Variants of a minibinder against BolA-like protein 3

The target is BolA-like protein 3, from Sauria: GPGRDPEAAAGLVLRCGPWRSFTSRTDGEARVTRVLREKFPRASAIRVVDISGGCGAMYEVHVESEEFREKRMVQQHQMVNQALREEIKNMHGLRIFTSTPKP

The starting binder is: QNWIIELSNDPAALIRLINRMISIVENKDLSQEELQQKKDYVQLMRDYAEAVSPELARKVAPALDRMLAATEKKMAQ

Folding the sequences together gives this model.
């Protein structure tokens, strides 16, 4: 779901952040994910992968949203590009993958 | 329609992508729909470069202008 309030409270989840760092998630991945969730609040799927070995240099982003259905693929990519306009400044590159939810 | 594009903040890498697209536009028999897609990519890459920095935008603008011109020339045929 879009909210995590009970888990944040419980969240904390908060259980052992360091272990999570070891397993693959990076602060950069989390930051880019949060921006995409804010910009695409109705997206059905968002996935961000640091493809530069954790250095934060190169990201692959996947956004699945009904908002893309009536748009040309390049327009979909432009919407993602615009959403990440500030984050792109600190990257060396970006792979953009967009899709529409299955009917 | 799972489609991916890879954009680089390195000017040389981005220019190489642009030059590859110019070669496709000049050497392949593209439909008007495919040519429109190439024109859309010019704008995407321009917007991306501007978002990165004025310096990258300046460095790649000549290649993007050439791609746009090549694409529009083909669209007029």
């Amino acid at each position: 779901g879009p909210g995590r309030d009970p888990e944040a409270a419980a969240g904390l989840v908060l259980r052992c952040g360091p272990w999570r760092s070891f397993t693959s998630r990076t602060d950069g991945e989390a930051r880019v994910t949060r921006v995409l969730r804010e910009k695409f609040p109705r997206a059905s799927a968002i996935r961000v992968v640091d493809i530069s070995g954790g250095c934060g240099a190169m990201y692959e982003v996947h956004v699945e949203s009904e908002e893309f259905r009536e748009k040309r693929m390049v327009q979909q990519h432009q919407m993602v590009n615009q959403a990440l306009r500030e984050e792109i400044k600190n990257m060396h590159g970006l792979r953009i993958f967009t899709s529409t939810p299955k009917p | 329609q799972n489609w991916i594009i890879e954009l680089s903040n390195d000017p040389a890498a981005l220019i190489r992508l642009i030059n590859r697209m110019i070669s496709i536009v000049e050497n392949k028999d593209l439909s008007q729909e495919e040519l429109q897609q190439k024109k859309d990519y010019v704008q995407l890459m321009r917007d991306y470069a501007e978002a990165v920095s004025p310096e990258l935008a300046r460095k790649v603008a000549p290649a993007l202008d050439r791609m746009l011109a090549a694409t529009e020339k083909k669209m007029a045929q």

All structures and binding effects described here come from computation, not experiment.

The first design makes the change I4H in a binder loop, where the isoleucine rests against target R95 and F97. Computed binding goes up sharply, and this becomes the reference, the best design so far and the base for further changes. Histidine touches the same residues, while binder L44 gains a backbone hydrogen bond to target N81. A flat, polar ring may suit the arginine and phenylalanine better than a branched hydrocarbon does.

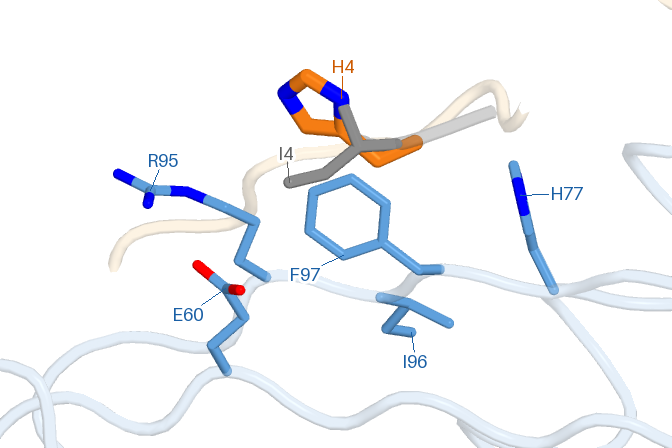
I4H beside target R95 and F97, with the old side chain gray, the new one orange and target residues blue. These views use one predicted model apiece and draw its polar contacts as dashes; the discussion ignores those that don't recur across predictions.

Next comes L7A+Y48A. L7, on the binder's strand, pairs its backbone with target L94, and Y48, on the second helix, lies against target N81, I88 and L94. The predicted loss is large, and the reference stays. The binder cannot be placed reliably, so there are no new contacts to read; removing so much side-chain bulk may undermine the interface or the fold.

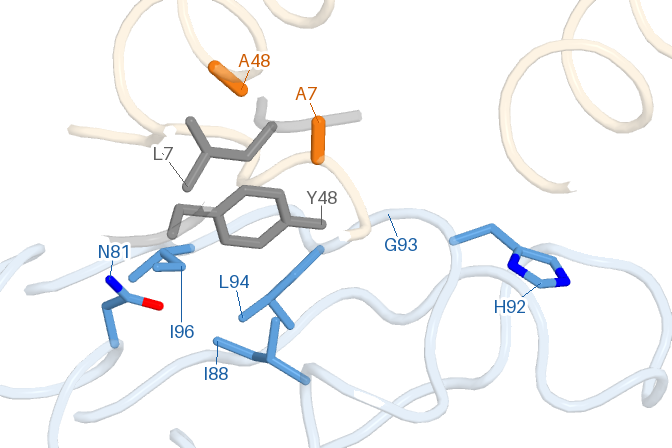
L7A+Y48A with target N81, I88 and L94.

D47K reverses a charge on the second helix, where the aspartate hydrogen-bonds to target Q78 and Q82. The predicted effect is strongly negative. Lysine only grazes target N81, and binder L44 loses its bond to that residue. The missing polar contacts probably contribute, as may a positive charge near target R85.

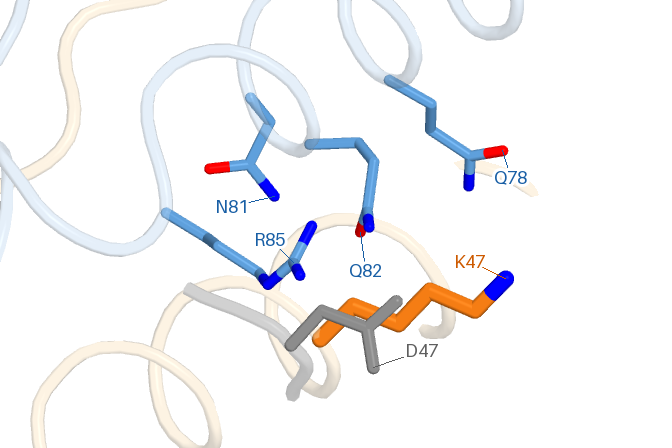
D47K among target Q78, N81, Q82 and R85.

N9A+D10E alters the loop after the strand. N9 hydrogen-bonds to the backbone of target M91 and both touches and pairs backbones with target H92, which binder D10 only brushes. This is predicted to be beneficial, and both changes enter the reference. Alanine keeps the H92 contacts without the M91 bond, E10 stays peripheral, and binder Y48 leaves target L94. These contacts do not explain the gain, and neither change can be credited alone.

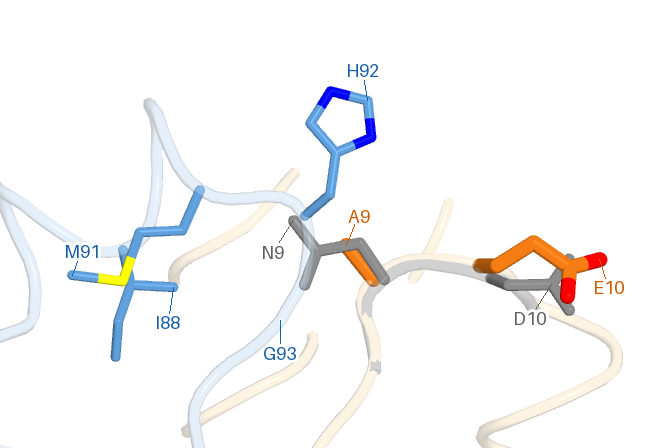
N9A+D10E near target M91 and H92.

In W3L+Y48H, the residues replaced are a loop tryptophan lying on target M73 and the tyrosine on target I88. Computed binding goes down a long way. Both replacements keep those partners, and H48 adds a hydrogen bond to target N81, but other helix contacts go, including that of binder D47 with target Q78. Smaller side chains may bury less surface at either site.

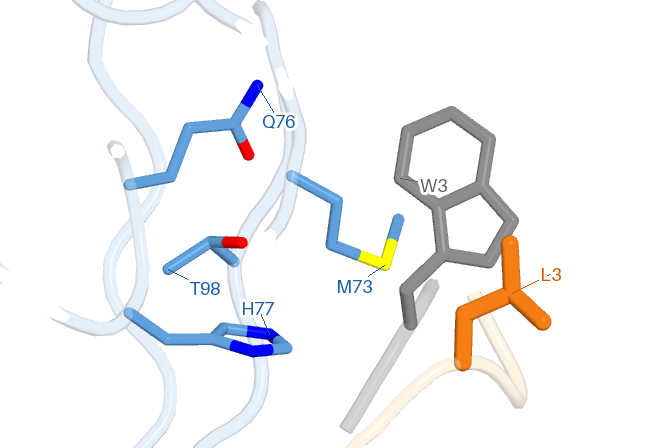
W3L with target M73 and H77.

D40E lengthens an acid on the second helix that sits against target V74. The change is predicted to be neutral and is not kept. Glutamate retains that contact and forms a salt bridge with target R72, whose benefit may be offset by the cost of ordering a longer side chain.

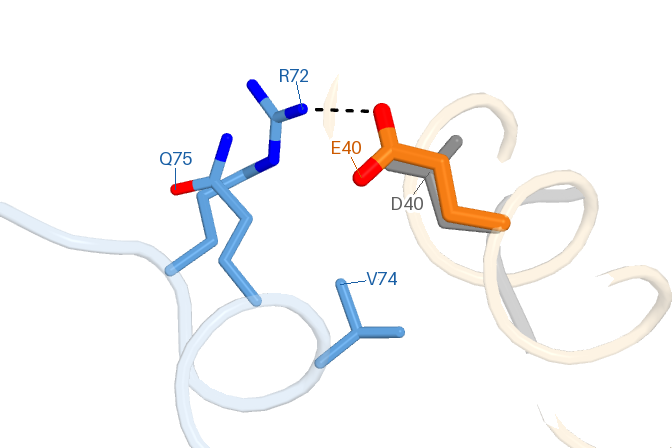
D40E beside target R72 and V74.

D47E+A51G changes the aspartate bonded to target Q78 and Q82, along with an alanine one turn on that meets target R85 and I88. The result is expected to be a much weaker binder. E47 holds only Q82, glycine scarcely reaches the target, and binder Y41 loses a hydrogen bond to target H77. Glycine may also loosen the helix, though the two effects cannot be separated.

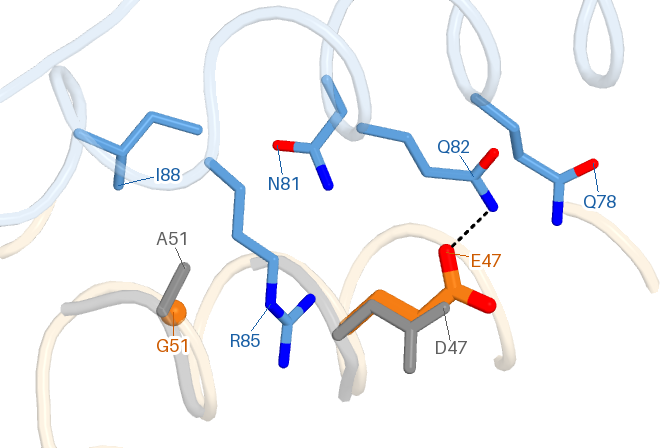
D47E+A51G with target Q78, Q82, R85 and I88.

L7F+Y48F puts phenylalanine at the strand position paired with target L94 and the helix position touching target I88. A large predicted loss follows. Both contacts survive, yet binder D47 loses its bonds to target Q78 and Q82. Extra bulk at position 7 or the missing hydroxyl at 48 could shift the helix.

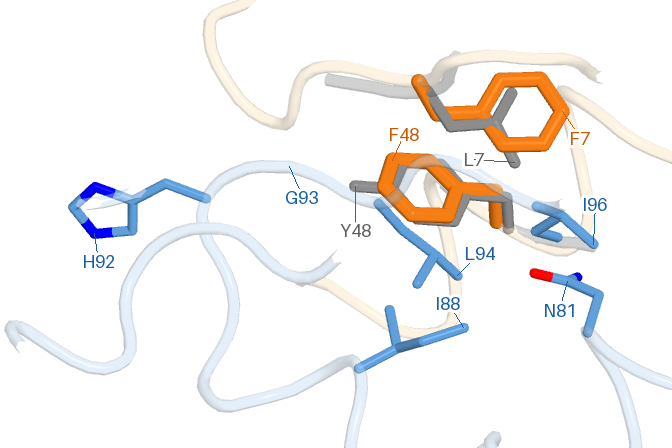
L7F+Y48F near target N81, I88 and L94.

W3L+I5R replaces the tryptophan on target M73 and a strand isoleucine that nestles against target H77 and I96, pairing backbones with the latter. The combination is predicted to be highly deleterious, and no dependable bound arrangement emerges. Burying a charge at position 5 is a plausible cause, but W3L was also part of an earlier large loss.

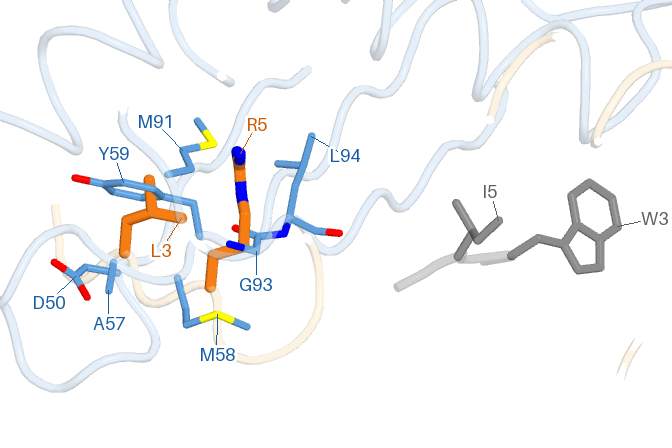
W3L+I5R laid onto the earlier design's pose, with target residues including M58, Y59 and L94.

A51E introduces an acid where the alanine meets target R85 and I88. Computed binding goes down. Glutamate touches both without forming a salt bridge, and binder D47 loses its bonds to target Q78 and Q82. The spot may be too tight for a long, charged side chain.

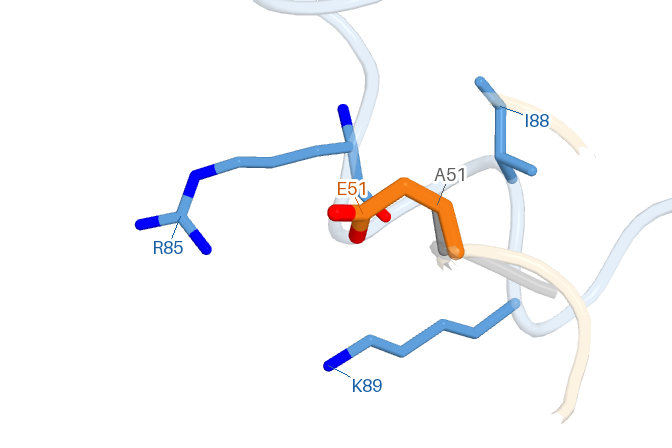
A51E facing target R85, I88 and K89.

I5Y changes only the strand isoleucine that contacts target H77 and I96. The predicted effect is negative and large. Tyrosine touches and hydrogen-bonds to H77, but both the packing and the backbone pairing with I96 disappear, and binder H4 comes away from target R95. The ring probably pries the strands apart.

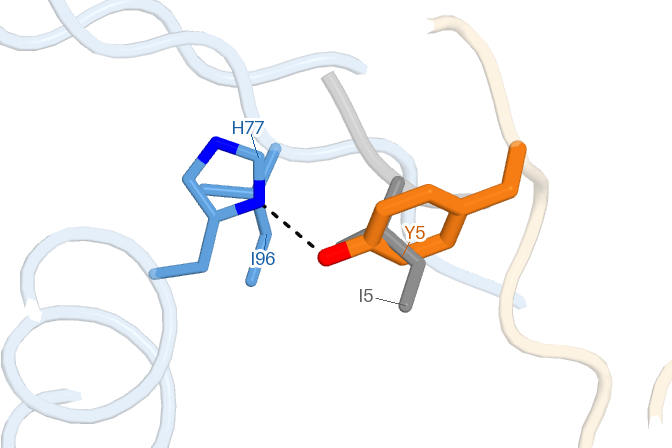
I5Y with target H77 and I96.

Q37D places an acid on the second helix, where the glutamine leans on target R72 and V74. There is a predicted gain, and the design becomes the reference. Aspartate stays on V74 and makes a salt bridge to R72, while binder E33 loses its own. Elsewhere, binder N2 reaches target F97 and the helix's hydrogen bonds rearrange. A short acid here seems well placed to meet the arginine.

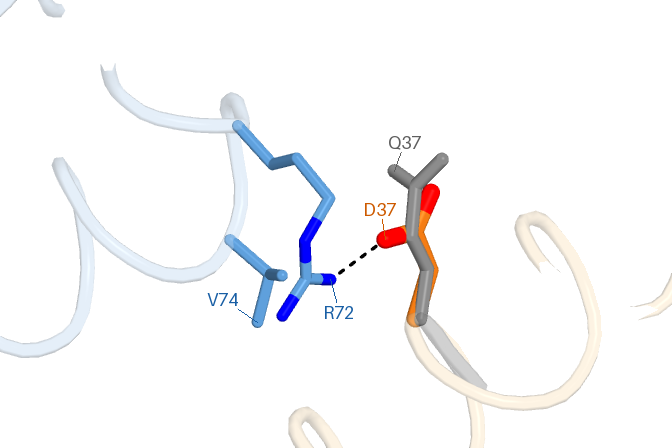
Q37D beside target R72 and V74.

D37Q+Y41M removes that salt-bridging aspartate and a helix tyrosine that touches target V74 and hydrogen-bonds to target H77. This is expected to be a weaker binder than the reference. Both new residues contact V74, and glutamine bonds to its backbone, but the salt bridge and the H77 bond are gone. Undoing Q37D probably accounts for some of the loss, leaving the share of Y41M unclear.

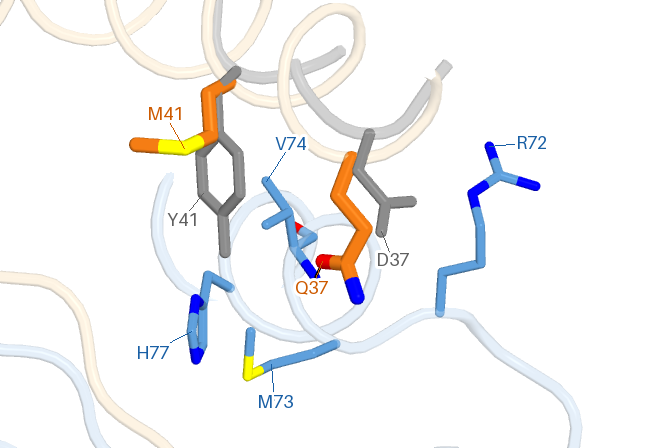
D37Q+Y41M with target R72, V74 and H77.

E10G+D37E changes a loop glutamate that skims target H92 and the aspartate engaging target R72 and V74. The pair is predicted to be deleterious. G10 remains marginal, E37 finds no lasting partner, and binder D40 loses a salt bridge to target R72. Poorer charge pairing is a likely reason, though glycine may also slacken the loop.

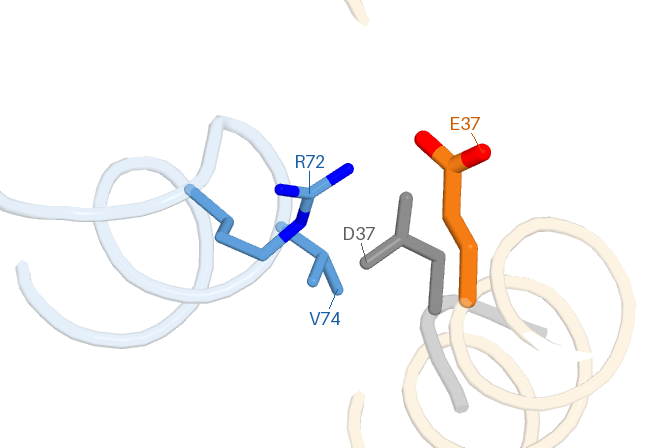
D37E, from E10G+D37E, near target R72 and V74.

D37E alone lengthens the same aspartate on target R72 and V74. Computed binding goes down here too. Glutamate touches V74 but misses the salt bridge, so the loop change is not needed for a loss. With the charge unchanged, side-chain reach appears to matter.

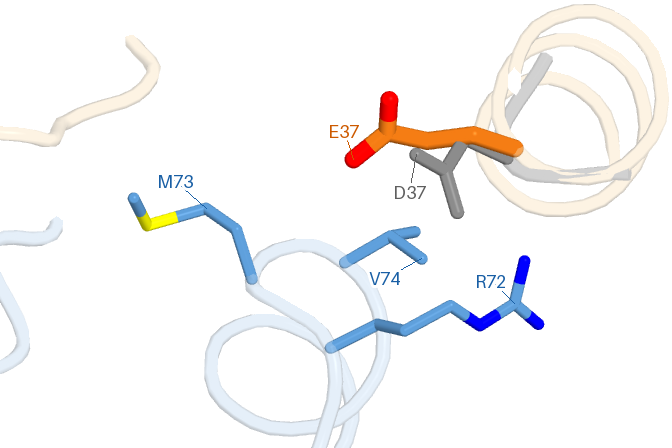
D37E with target R72, M73 and V74.

L7Q puts a polar side chain on the strand residue whose backbone pairs with target L94. The predicted loss is large. The pairing persists and glutamine adds a hydrogen bond to target N81, while binder D37 leaves target V74 and binder D40 loses a backbone bond to target Q78. Leucine may supply a hydrophobic fit, perhaps within the binder itself, which would also agree with the losses in designs carrying alanine or phenylalanine here.

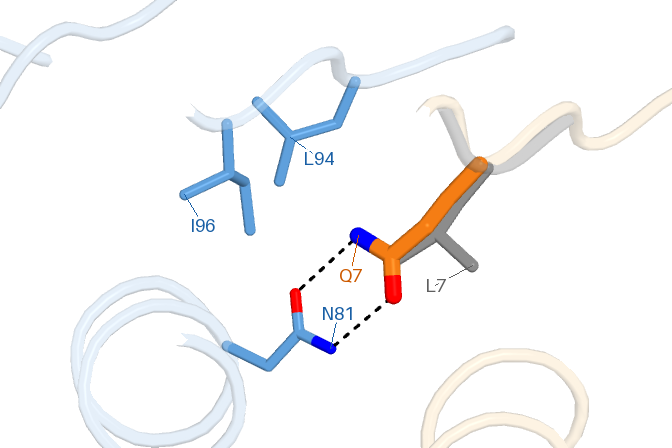
L7Q among target N81, L94 and I96.

The best design overall carries I4H+N9A+D10E+Q37D. Its interface is modelled with confidence, and it is expected to be a much stronger binder than the start.

Its sequence is: QNWHIELSAEPAALIRLINRMISIVENKDLSQEELQDKKDYVQLMRDYAEAVSPELARKVAPALDRMLAATEKKMAQ

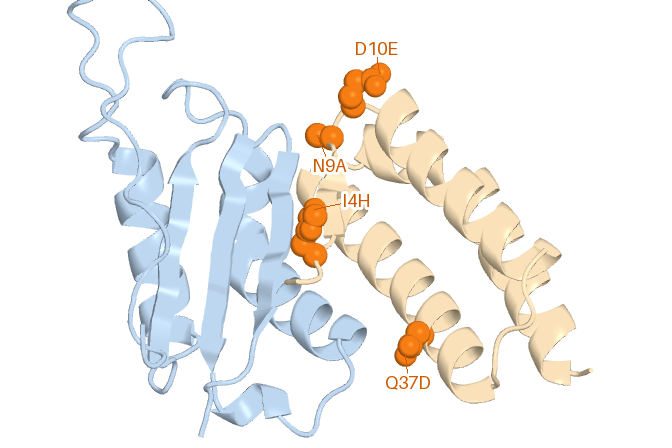
The final complex, with the target pale blue, the binder pale orange and side chains that differ from the start as orange spheres.

The predictions favor a binder whose backbone at positions 5, 7 and 9 pairs with target I96, L94 and H92. Along that stretch they prefer medium-sized aliphatic residues at 5 and 7, and histidine over isoleucine at 4, against target R95 and F97. Binder W3 covers target M73 and binder E6 forms a salt bridge with target R95, though neither was changed alone. Binder A9 and E10 are supported only as a pair.

On the second helix, they favor a short acid at 37 facing target R72, either acid at 40, aspartate at 47, and alanine at 51 against target R85 and I88. The tyrosines at 41 and 48 seem worth keeping, on the evidence of combined changes only. They disfavor a bulky ring at 5, glutamine at 7, lysine at 47 and glutamate at 37 or 51, and they suggest that a new side-chain hydrogen bond is a poor trade for backbone pairing or hydrophobic fit.